Replacements in a minibinder against adenosylcobinamide kinase

The target, adenosylcobinamide kinase from Eubacteriales, or possibly one domain of it: MKLIIGGSFQGKSAYAAEHCSPSPIIVDGSVCTQEEILRCDILNHLHLYIRRLLEQSVSEKEIAEQIYNLCKNNPSMYIVCNELGNGVVPMEVFDRRYRETVGRICCNIAKQAEEVIRIVCGIPIVLKK

The starting design, a 63-residue minibinder: SRQAEFKRIADEILALLRSKPKSEWRQIFLDYGFPPGIAQEVVEAPQPPNRAQLIQMAKEYLG

This is the structural model for those sequences.
């Protein structure tokens, strides 16, 4: 699978769509069902999906296991995720936990990924090939 | 033209973001037809999208 990361509004989803199959099934992590995730070619907004699970009191361990299994069972998937770790540390406890959880999960995904690409202002930077 | 329309939408959204509190920004983007994930990302981002980013977002999601 391929991991696409970067800041907000950097063109990550456009990159994934451009490099995926011609008619990809694209799923929005902010609103998707678990069934939809299992059948998608591109998972947008993984960080928002993780946020939803944290808000539902799912443990970080359970979230990490769910995402690990998703990557293992979907070797051709593109996963798009925001980098939340840059800049000012959030004051709220939940926002710090959210930021840290996304960071740890993305590190674990990157270890499994065939490619890791960072998008900066629409420019792809290959971090892992 | 389609490109001119995306620029007009971007300029309209920028004016709204300047005049409305951040609590209304999600609904502004939803009302224009942006996906829920984009509307949520706008609220979460440390900085709102700039004009060039909004034009590209309009092209990608509203074009």
């Amino acid at each position: 699978m391929k991991l696409i990361i970067g800041g907000s509004f950097q063109g990550k989803s456009a990159y994934a769509a451009e490099h995926c199959s011609p008619s990809p099934i694209i799923v929005d992590g902010s609103v998707c069902t678990q069934e939809e995730i299992l059948r998608c070619d591109i998972l947008n907004h993984l960080h928002l999906y993780i946020r939803r699970l944290l808000e539902q009191s799912v443990s970080e361990k359970e979230i990490a296991e769910q995402i690990y299994n998703l990557c293992k069972n979907n070797p051709s998937m593109y996963i798009v995720c925001n980098e939340l770790g840059n800049g000012v540390v959030p004051m709220e406890v939940f926002d710090r936990r959210y930021r840290e959880t996304v960071g740890r999960i993305c590190c674990n995904i990157a270890k499994q990924a065939e490619e890791v690409i960072r998008i900066v202002c629409g420019i792809p930077i290959v971090l892992k090939k | 033209s389609r490109q001119a329309e995306f620029k007009r939408i971007a300029d309209e959204i920028l004016a709204l973001l300047r005049s409305k509190p951040k609590s209304e920004w999600r609904q502004i983007f939803l009302d224009y037809g942006f996906p829920p994930g984009i509307a949520q990302e706008v609220v979460e981002a440390p900085q709102p999208p700039n004009r060039a980013q909004l034009i590209q977002m309009a092209k990608e999601y509203l074009g």

The site on the target included loop residues Ser8, Phe9, Ser30, Val31 and His45, strand residues Asp28 and Asn82, and helical residues Ser13, Ala14, His47, Leu48, Arg51 and Tyr98. The binder met it mainly with its third helix, while the following loop and the fourth helix gathered around the target's Phe9 and reached Ser13 and Ala14.

All structures and effects on binding described here came from computation, not experiment. Each mutant carried one replacement in the binder and was compared with the template, meaning the best design up to that point.

Mutant 1. Asparagine was put in place of Glu44, a third-helix residue that formed a salt bridge with the target's Arg51 and a hydrogen bond with its Tyr98. The replacement was predicted to impair binding and was dropped. The mutant could not be placed reliably on the target. Asparagine is shorter and uncharged, so it probably could not maintain the link to the arginine.

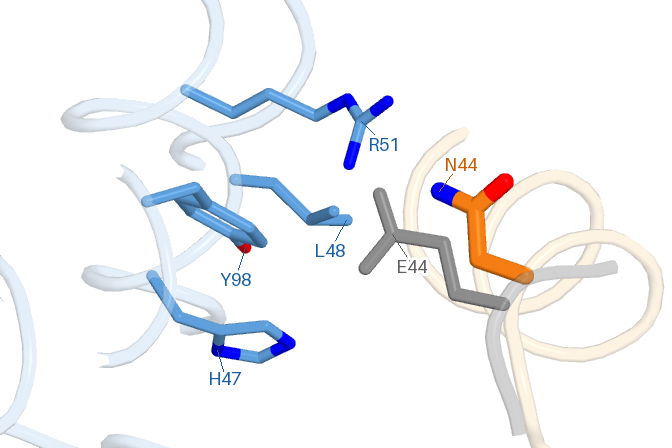
Asparagine in place of Glu44 near the target's His47, Leu48, Arg51 and Tyr98, with the old side chain gray, the new one orange and target residues blue. Throughout, dashed lines are the polar contacts of just the one model drawn; the discussion ignores those that don't recur across predictions.

Mutant 2. Histidine took the place of Pro35, in the loop before the third helix, where the proline only grazed the target's Asp28. Predicted binding was impaired, and the proline stayed. No dependable bound structure emerged. So faint a contact does not explain the loss, though proline's rigid ring may have helped shape the entry to the helix.

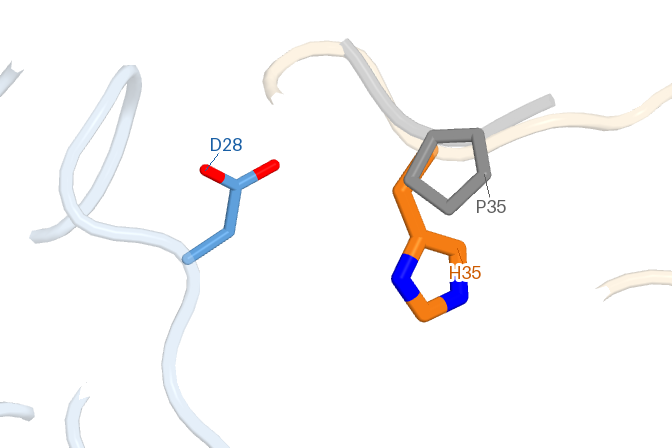
Histidine in place of Pro35, shown with the target's Asp28.

Mutant 3. Tyrosine went in place of Val42, which lay against the target's Phe9 from the third helix. This was predicted to impair binding severely and was discarded. The binder's position became uncertain. Several binder side chains already surrounded Phe9, and there was probably too little room for an aromatic ring where the compact valine had been.

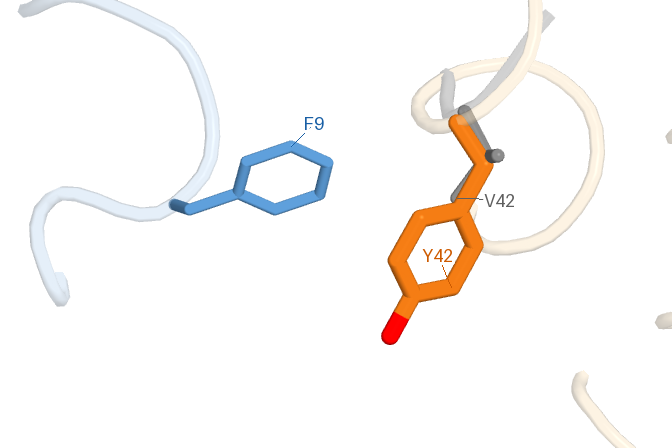
Tyrosine in place of Val42, beside the target's Phe9.

Mutant 4. Lysine was tried in place of Pro36, which began the third helix and rested on the target's Val31. The prediction was for impaired binding, so the starting design remained the template. The modelling did not settle on a trustworthy complex. A flexible lysine may have been a poor substitute for a ring that both suits a helix start and offers a small nonpolar surface.

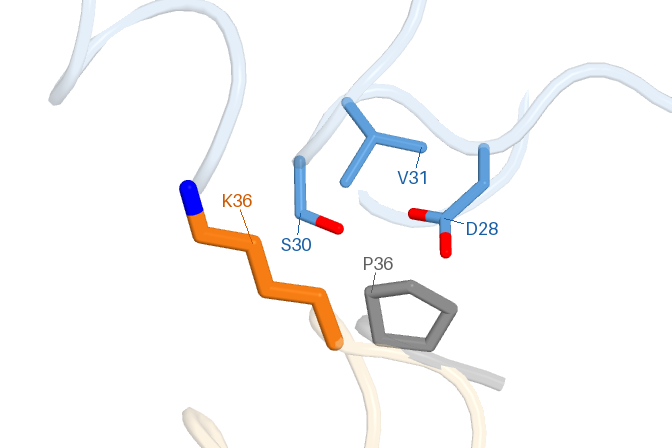
Lysine in place of Pro36, with the target's Asp28, Ser30 and Val31.

Mutant 5. Glutamate was put in place of Gln40, a third-helix residue lying against the target's Leu48. The replacement was predicted to improve binding, and this mutant became the template. Glu40 kept the Leu48 contact and also leaned on the target's Arg51, forming a salt bridge with it. Elsewhere, the binder's Gln53 lost its hydrogen bond to the backbone of the target's Phe9. Glutamate has nearly the shape of glutamine, so the likely benefit was a negative charge added beside the arginine without sacrificing the packing.

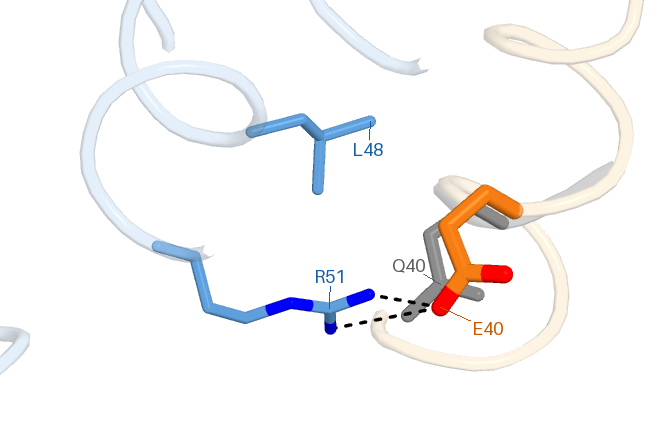
Glutamate in place of Gln40, next to the target's Leu48 and Arg51.

Mutant 6. Aspartate took the place of Glu41 in the third helix. In the template, the glutamate hydrogen-bonded to the target's Ser8 and Asn82 and pressed against Ser8 and Phe9. Predicted binding improved, and Asp41 was carried forward with Glu40. The aspartate gave up the Ser8 and Phe9 contacts, kept the bond to Asn82, and bonded to the target's His45 and His47. With the charge unchanged, the shorter side chain apparently held its carboxylate at a better distance for this polar cluster.

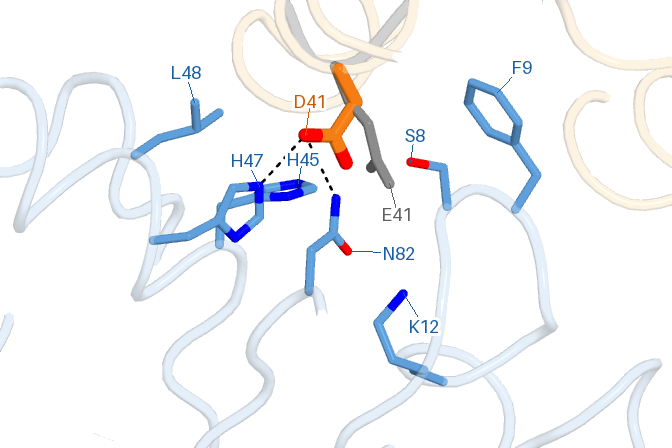
Aspartate in place of Glu41, among the target's Ser8, Phe9, Lys12, His45, His47, Leu48 and Asn82.

Mutant 7. Glutamate went in place of Ile38, which sat against the target's His45 from early in the third helix. Binding was predicted to improve, and the template now held Glu38, Glu40 and Asp41. The new glutamate made a hydrogen bond to the histidine. A histidine ring can donate such a bond, which isoleucine's side chain cannot accept, so a polar partner probably suited this spot better.

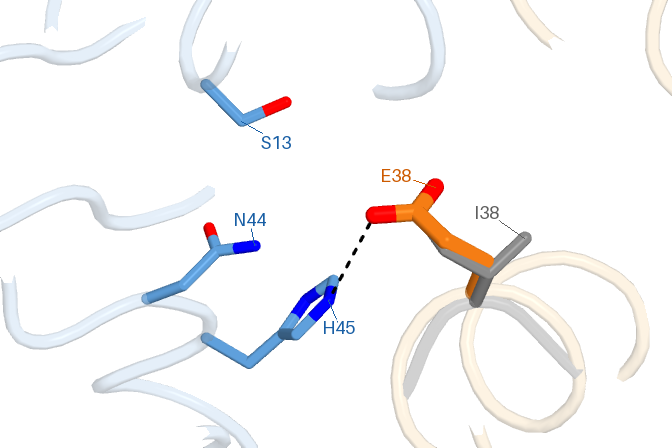
Glutamate in place of Ile38, with the target's Ser13, Asn44 and His45.

Mutant 8. Valine was put in place of Gly37, whose backbone hydrogen-bonded to the target's Asp28 and Ser30 near the start of the third helix. A large impairment of binding was predicted, and the glycine was retained. The mutant had no convincing bound arrangement. Those backbone bonds required a close approach, which a branched side chain probably obstructed.

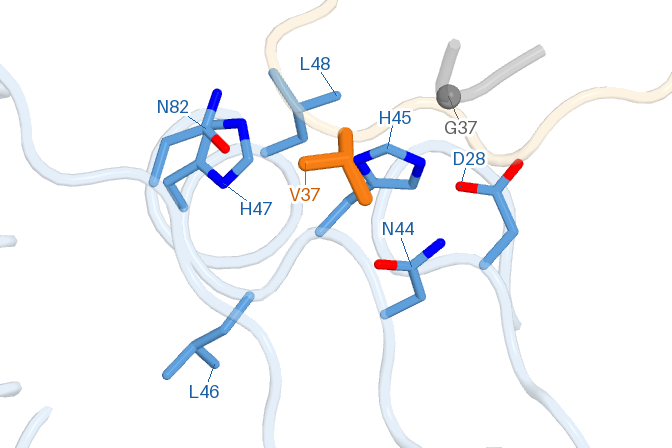
Valine in place of Gly37, overlaid on the template's pose with the target's Asp28, Asn44, His45, Leu46, His47, Leu48 and Asn82.

Mutant 9. Histidine was tried in place of Pro36, the binder's contact with the target's Val31. It was predicted to impair binding greatly, and the template was unchanged. Where the binder would sit was unclear. Histidine's broad, polar ring may have fitted poorly against the valine, and it lacked proline's restraint on the backbone.

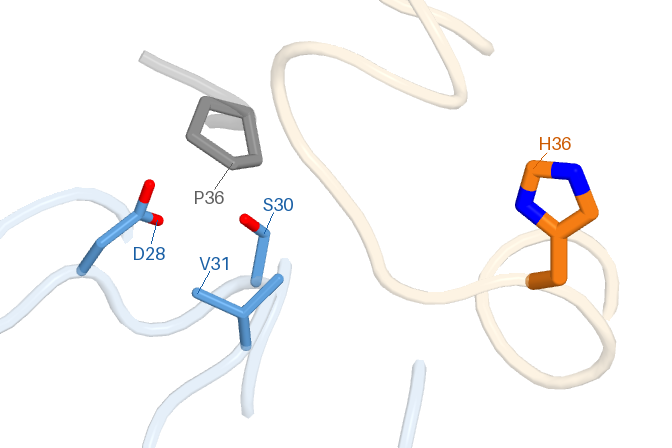
Histidine in place of Pro36, overlaid on the template's pose with the target's Asp28, Ser30 and Val31.

Mutant 10. Histidine took the place of Ala45, which touched the target's Phe9 from the loop after the third helix. The replacement impaired predicted binding and was set aside. The new histidine still lay against Phe9 and also reached the target's Ser8. The contacts alone did not account for the loss, but a larger, more polar group may have fitted less comfortably around the phenylalanine.

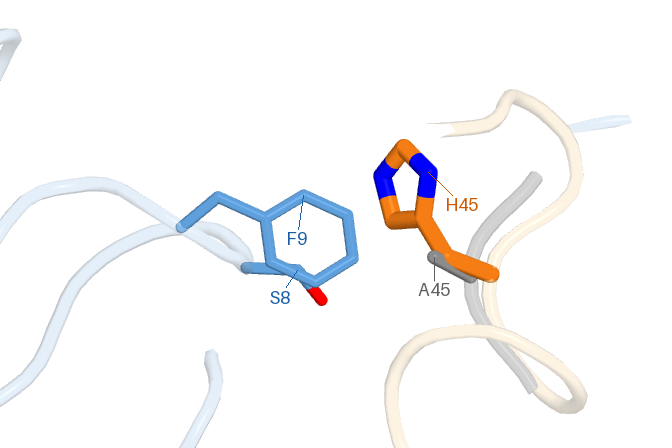
Histidine in place of the binder's Ala45, beside the target's Ser8 and Phe9.

Mutant 11. Glutamate went in place of Gly37, the residue bonded through its backbone to the target's Asp28 and Ser30. Binding was predicted to be badly impaired, and the mutant was not kept. No reliable complex was obtained. As with valine, added bulk was the likely difficulty, perhaps compounded by a negative charge near Asp28.

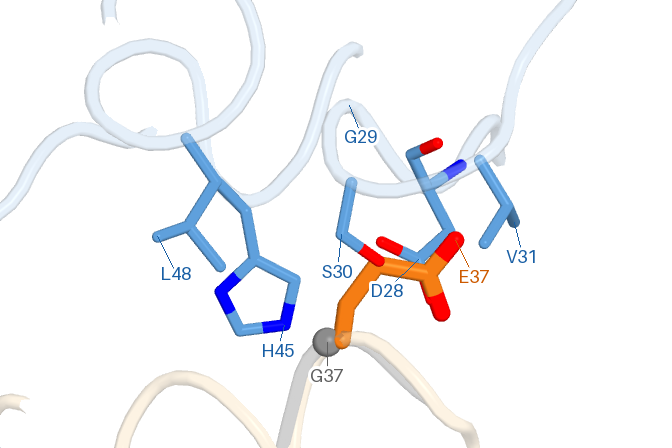
Glutamate in place of Gly37, overlaid on the template's pose with the target's Asp28, Gly29, Ser30, Val31, His45 and Leu48.

Mutant 12. Serine was put in place of Gly37, at the same backbone contact with the target's Asp28 and Ser30. This too was predicted to impair binding severely, so glycine stayed. The binder's placement was again doubtful. Small polar, branched nonpolar and long acidic side chains had all fared alike, suggesting that the position had little room for any side chain.

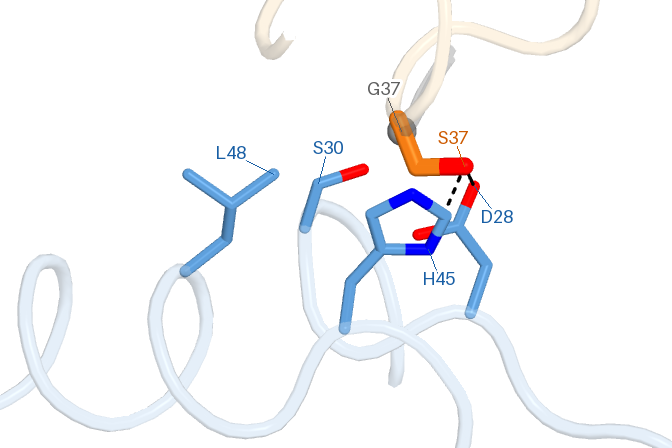
Serine in place of Gly37, with the target's Asp28, Ser30, His45 and Leu48.

Mutant 13. Tyrosine took the place of Asp41, which hydrogen-bonded to the target's His45, His47 and Asn82. The predicted result was a major impairment of binding, and the aspartate was kept. The mutant could not be positioned with any certainty. Tyrosine removed the charge and probably overfilled a polar pocket where even glutamate had done less well than aspartate.

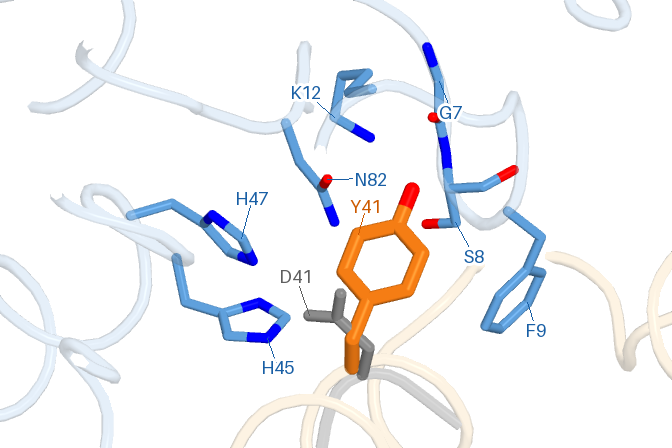
Tyrosine in place of Asp41, overlaid on the template's pose with the target's Gly7, Ser8, Phe9, Lys12, His45, His47 and Asn82.

Mutant 14. Valine was tried in place of Pro36, opposite the target's Val31. Predicted binding was heavily impaired, and the replacement was dropped. No well-defined complex resulted. Nonpolar character alone was apparently insufficient here, and valine's branching close to the backbone may have suited the helix start poorly.

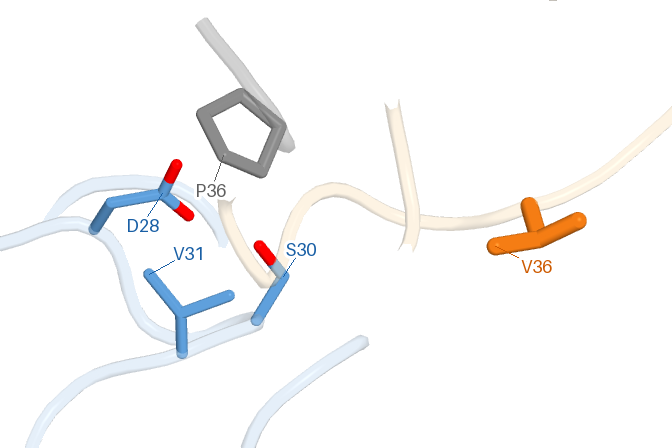
Valine in place of Pro36, overlaid on the template's pose with the target's Asp28, Ser30 and Val31.

Mutant 15. Arginine went in place of Pro36, again at the contact with the target's Val31. Binding was predicted to be essentially unchanged, and the template kept its proline. The arginine also rested on Val31. The binder's Asp41 gained contact with the target's Phe9, while Glu40 lost its salt bridge to Arg51. Proline was therefore not indispensable, and arginine's long stem may have supplied similar packing. The contacts did not explain why lysine, tried on an earlier template, had fared worse.

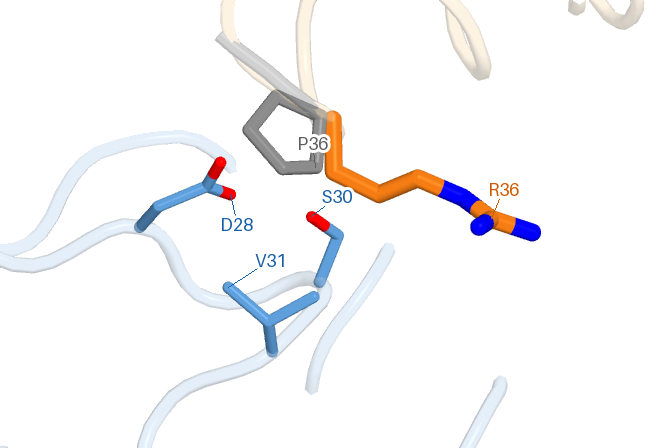
Arginine in place of Pro36, with the target's Asp28, Ser30 and Val31.

Mutant 16. Aspartate was put in place of Glu60 in the fourth helix. The glutamate lay against the target's Ser13 and Ala14, hydrogen-bonding to the serine and to the alanine's backbone. The replacement made little difference to predicted binding and was not adopted. Asp60 only brushed Ala14, and the binder's Tyr61 also lost its bond to Ser13. That these contacts could go at so little cost suggested that this edge of the interface contributed little.

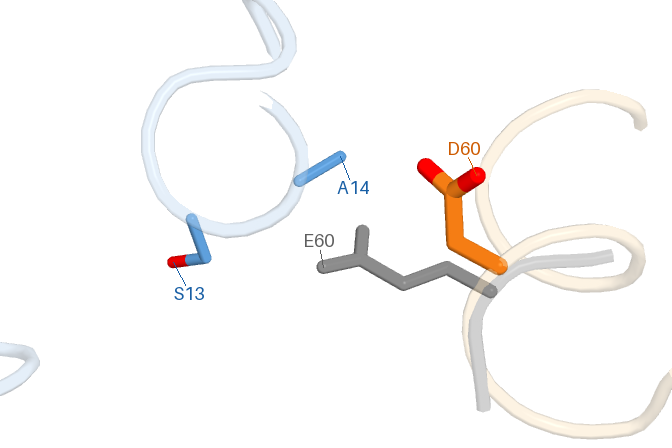
Aspartate in place of Glu60, near the target's Ser13 and Ala14.

Mutant 17. Tryptophan took the place of Glu44, which formed a salt bridge with the target's Arg51 and both touched and hydrogen-bonded to Tyr98. It was predicted to impair binding greatly and was discarded. The tryptophan lay against Arg51, but the glutamate's polar bonds were gone, as was the salt bridge from the binder's Glu40. Together with the asparagine mutant, this suggested that the position needed negative charge, for which a large packing surface was no substitute.

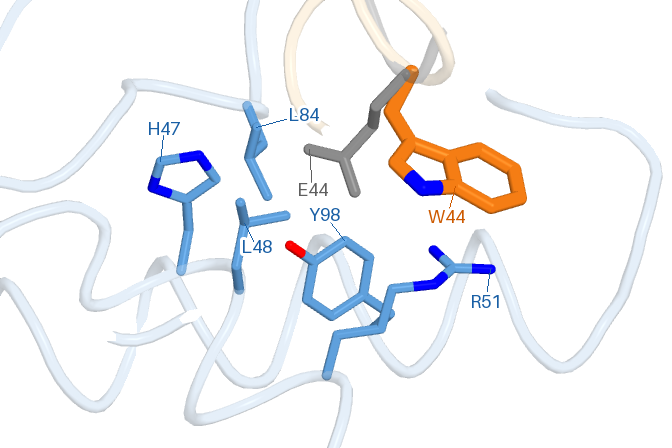
Tryptophan in place of Glu44, among the target's His47, Leu48, Arg51, Leu84 and Tyr98.

The best design overall was mutant 7, with glutamate in place of Ile38, glutamate in place of Gln40 and aspartate in place of Glu41. It was predicted to bind far better than the starting design, and its interface was modelled with confidence.

Its sequence: SRQAEFKRIADEILALLRSKPKSEWRQIFLDYGFPPGEAEDVVEAPQPPNRAQLIQMAKEYLG

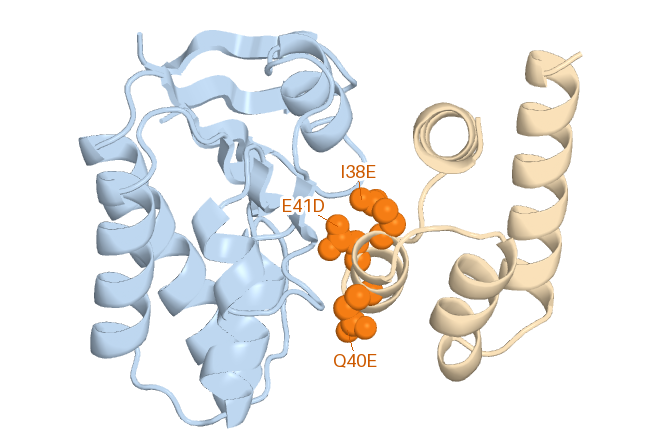
The whole final complex, with the target pale blue, the binder pale orange and the side chains that differ from the start as orange spheres.

The predictions favored an acidic face on the binder's third helix, with each side chain matched to a partner. Glu40 and Glu44 paired with the target's Arg51, with Glu40 also covering Leu48 and Glu44 bonding to Tyr98. The short Asp41 suited the target's His45, His47 and Asn82, and Glu38 bonded to the same His45. At position 37, the predictions favored glycine over everything tried, probably because it let the backbone reach the target's Asp28 and Ser30.

Around the target's Phe9, the compact Val42 and Ala45 were preferred to the rings tried, and the binder's Pro49, Gln53 and Met57, which were not varied, completed that contact. Proline was favored at 35 and at 36, where only arginine matched it, while position 60 tolerated a shorter acid. The changes to avoid, on these predictions, were a side chain at 37, bulky rings at 41, 42, 44 or 45, and loss of the negative charge at 41 or 44.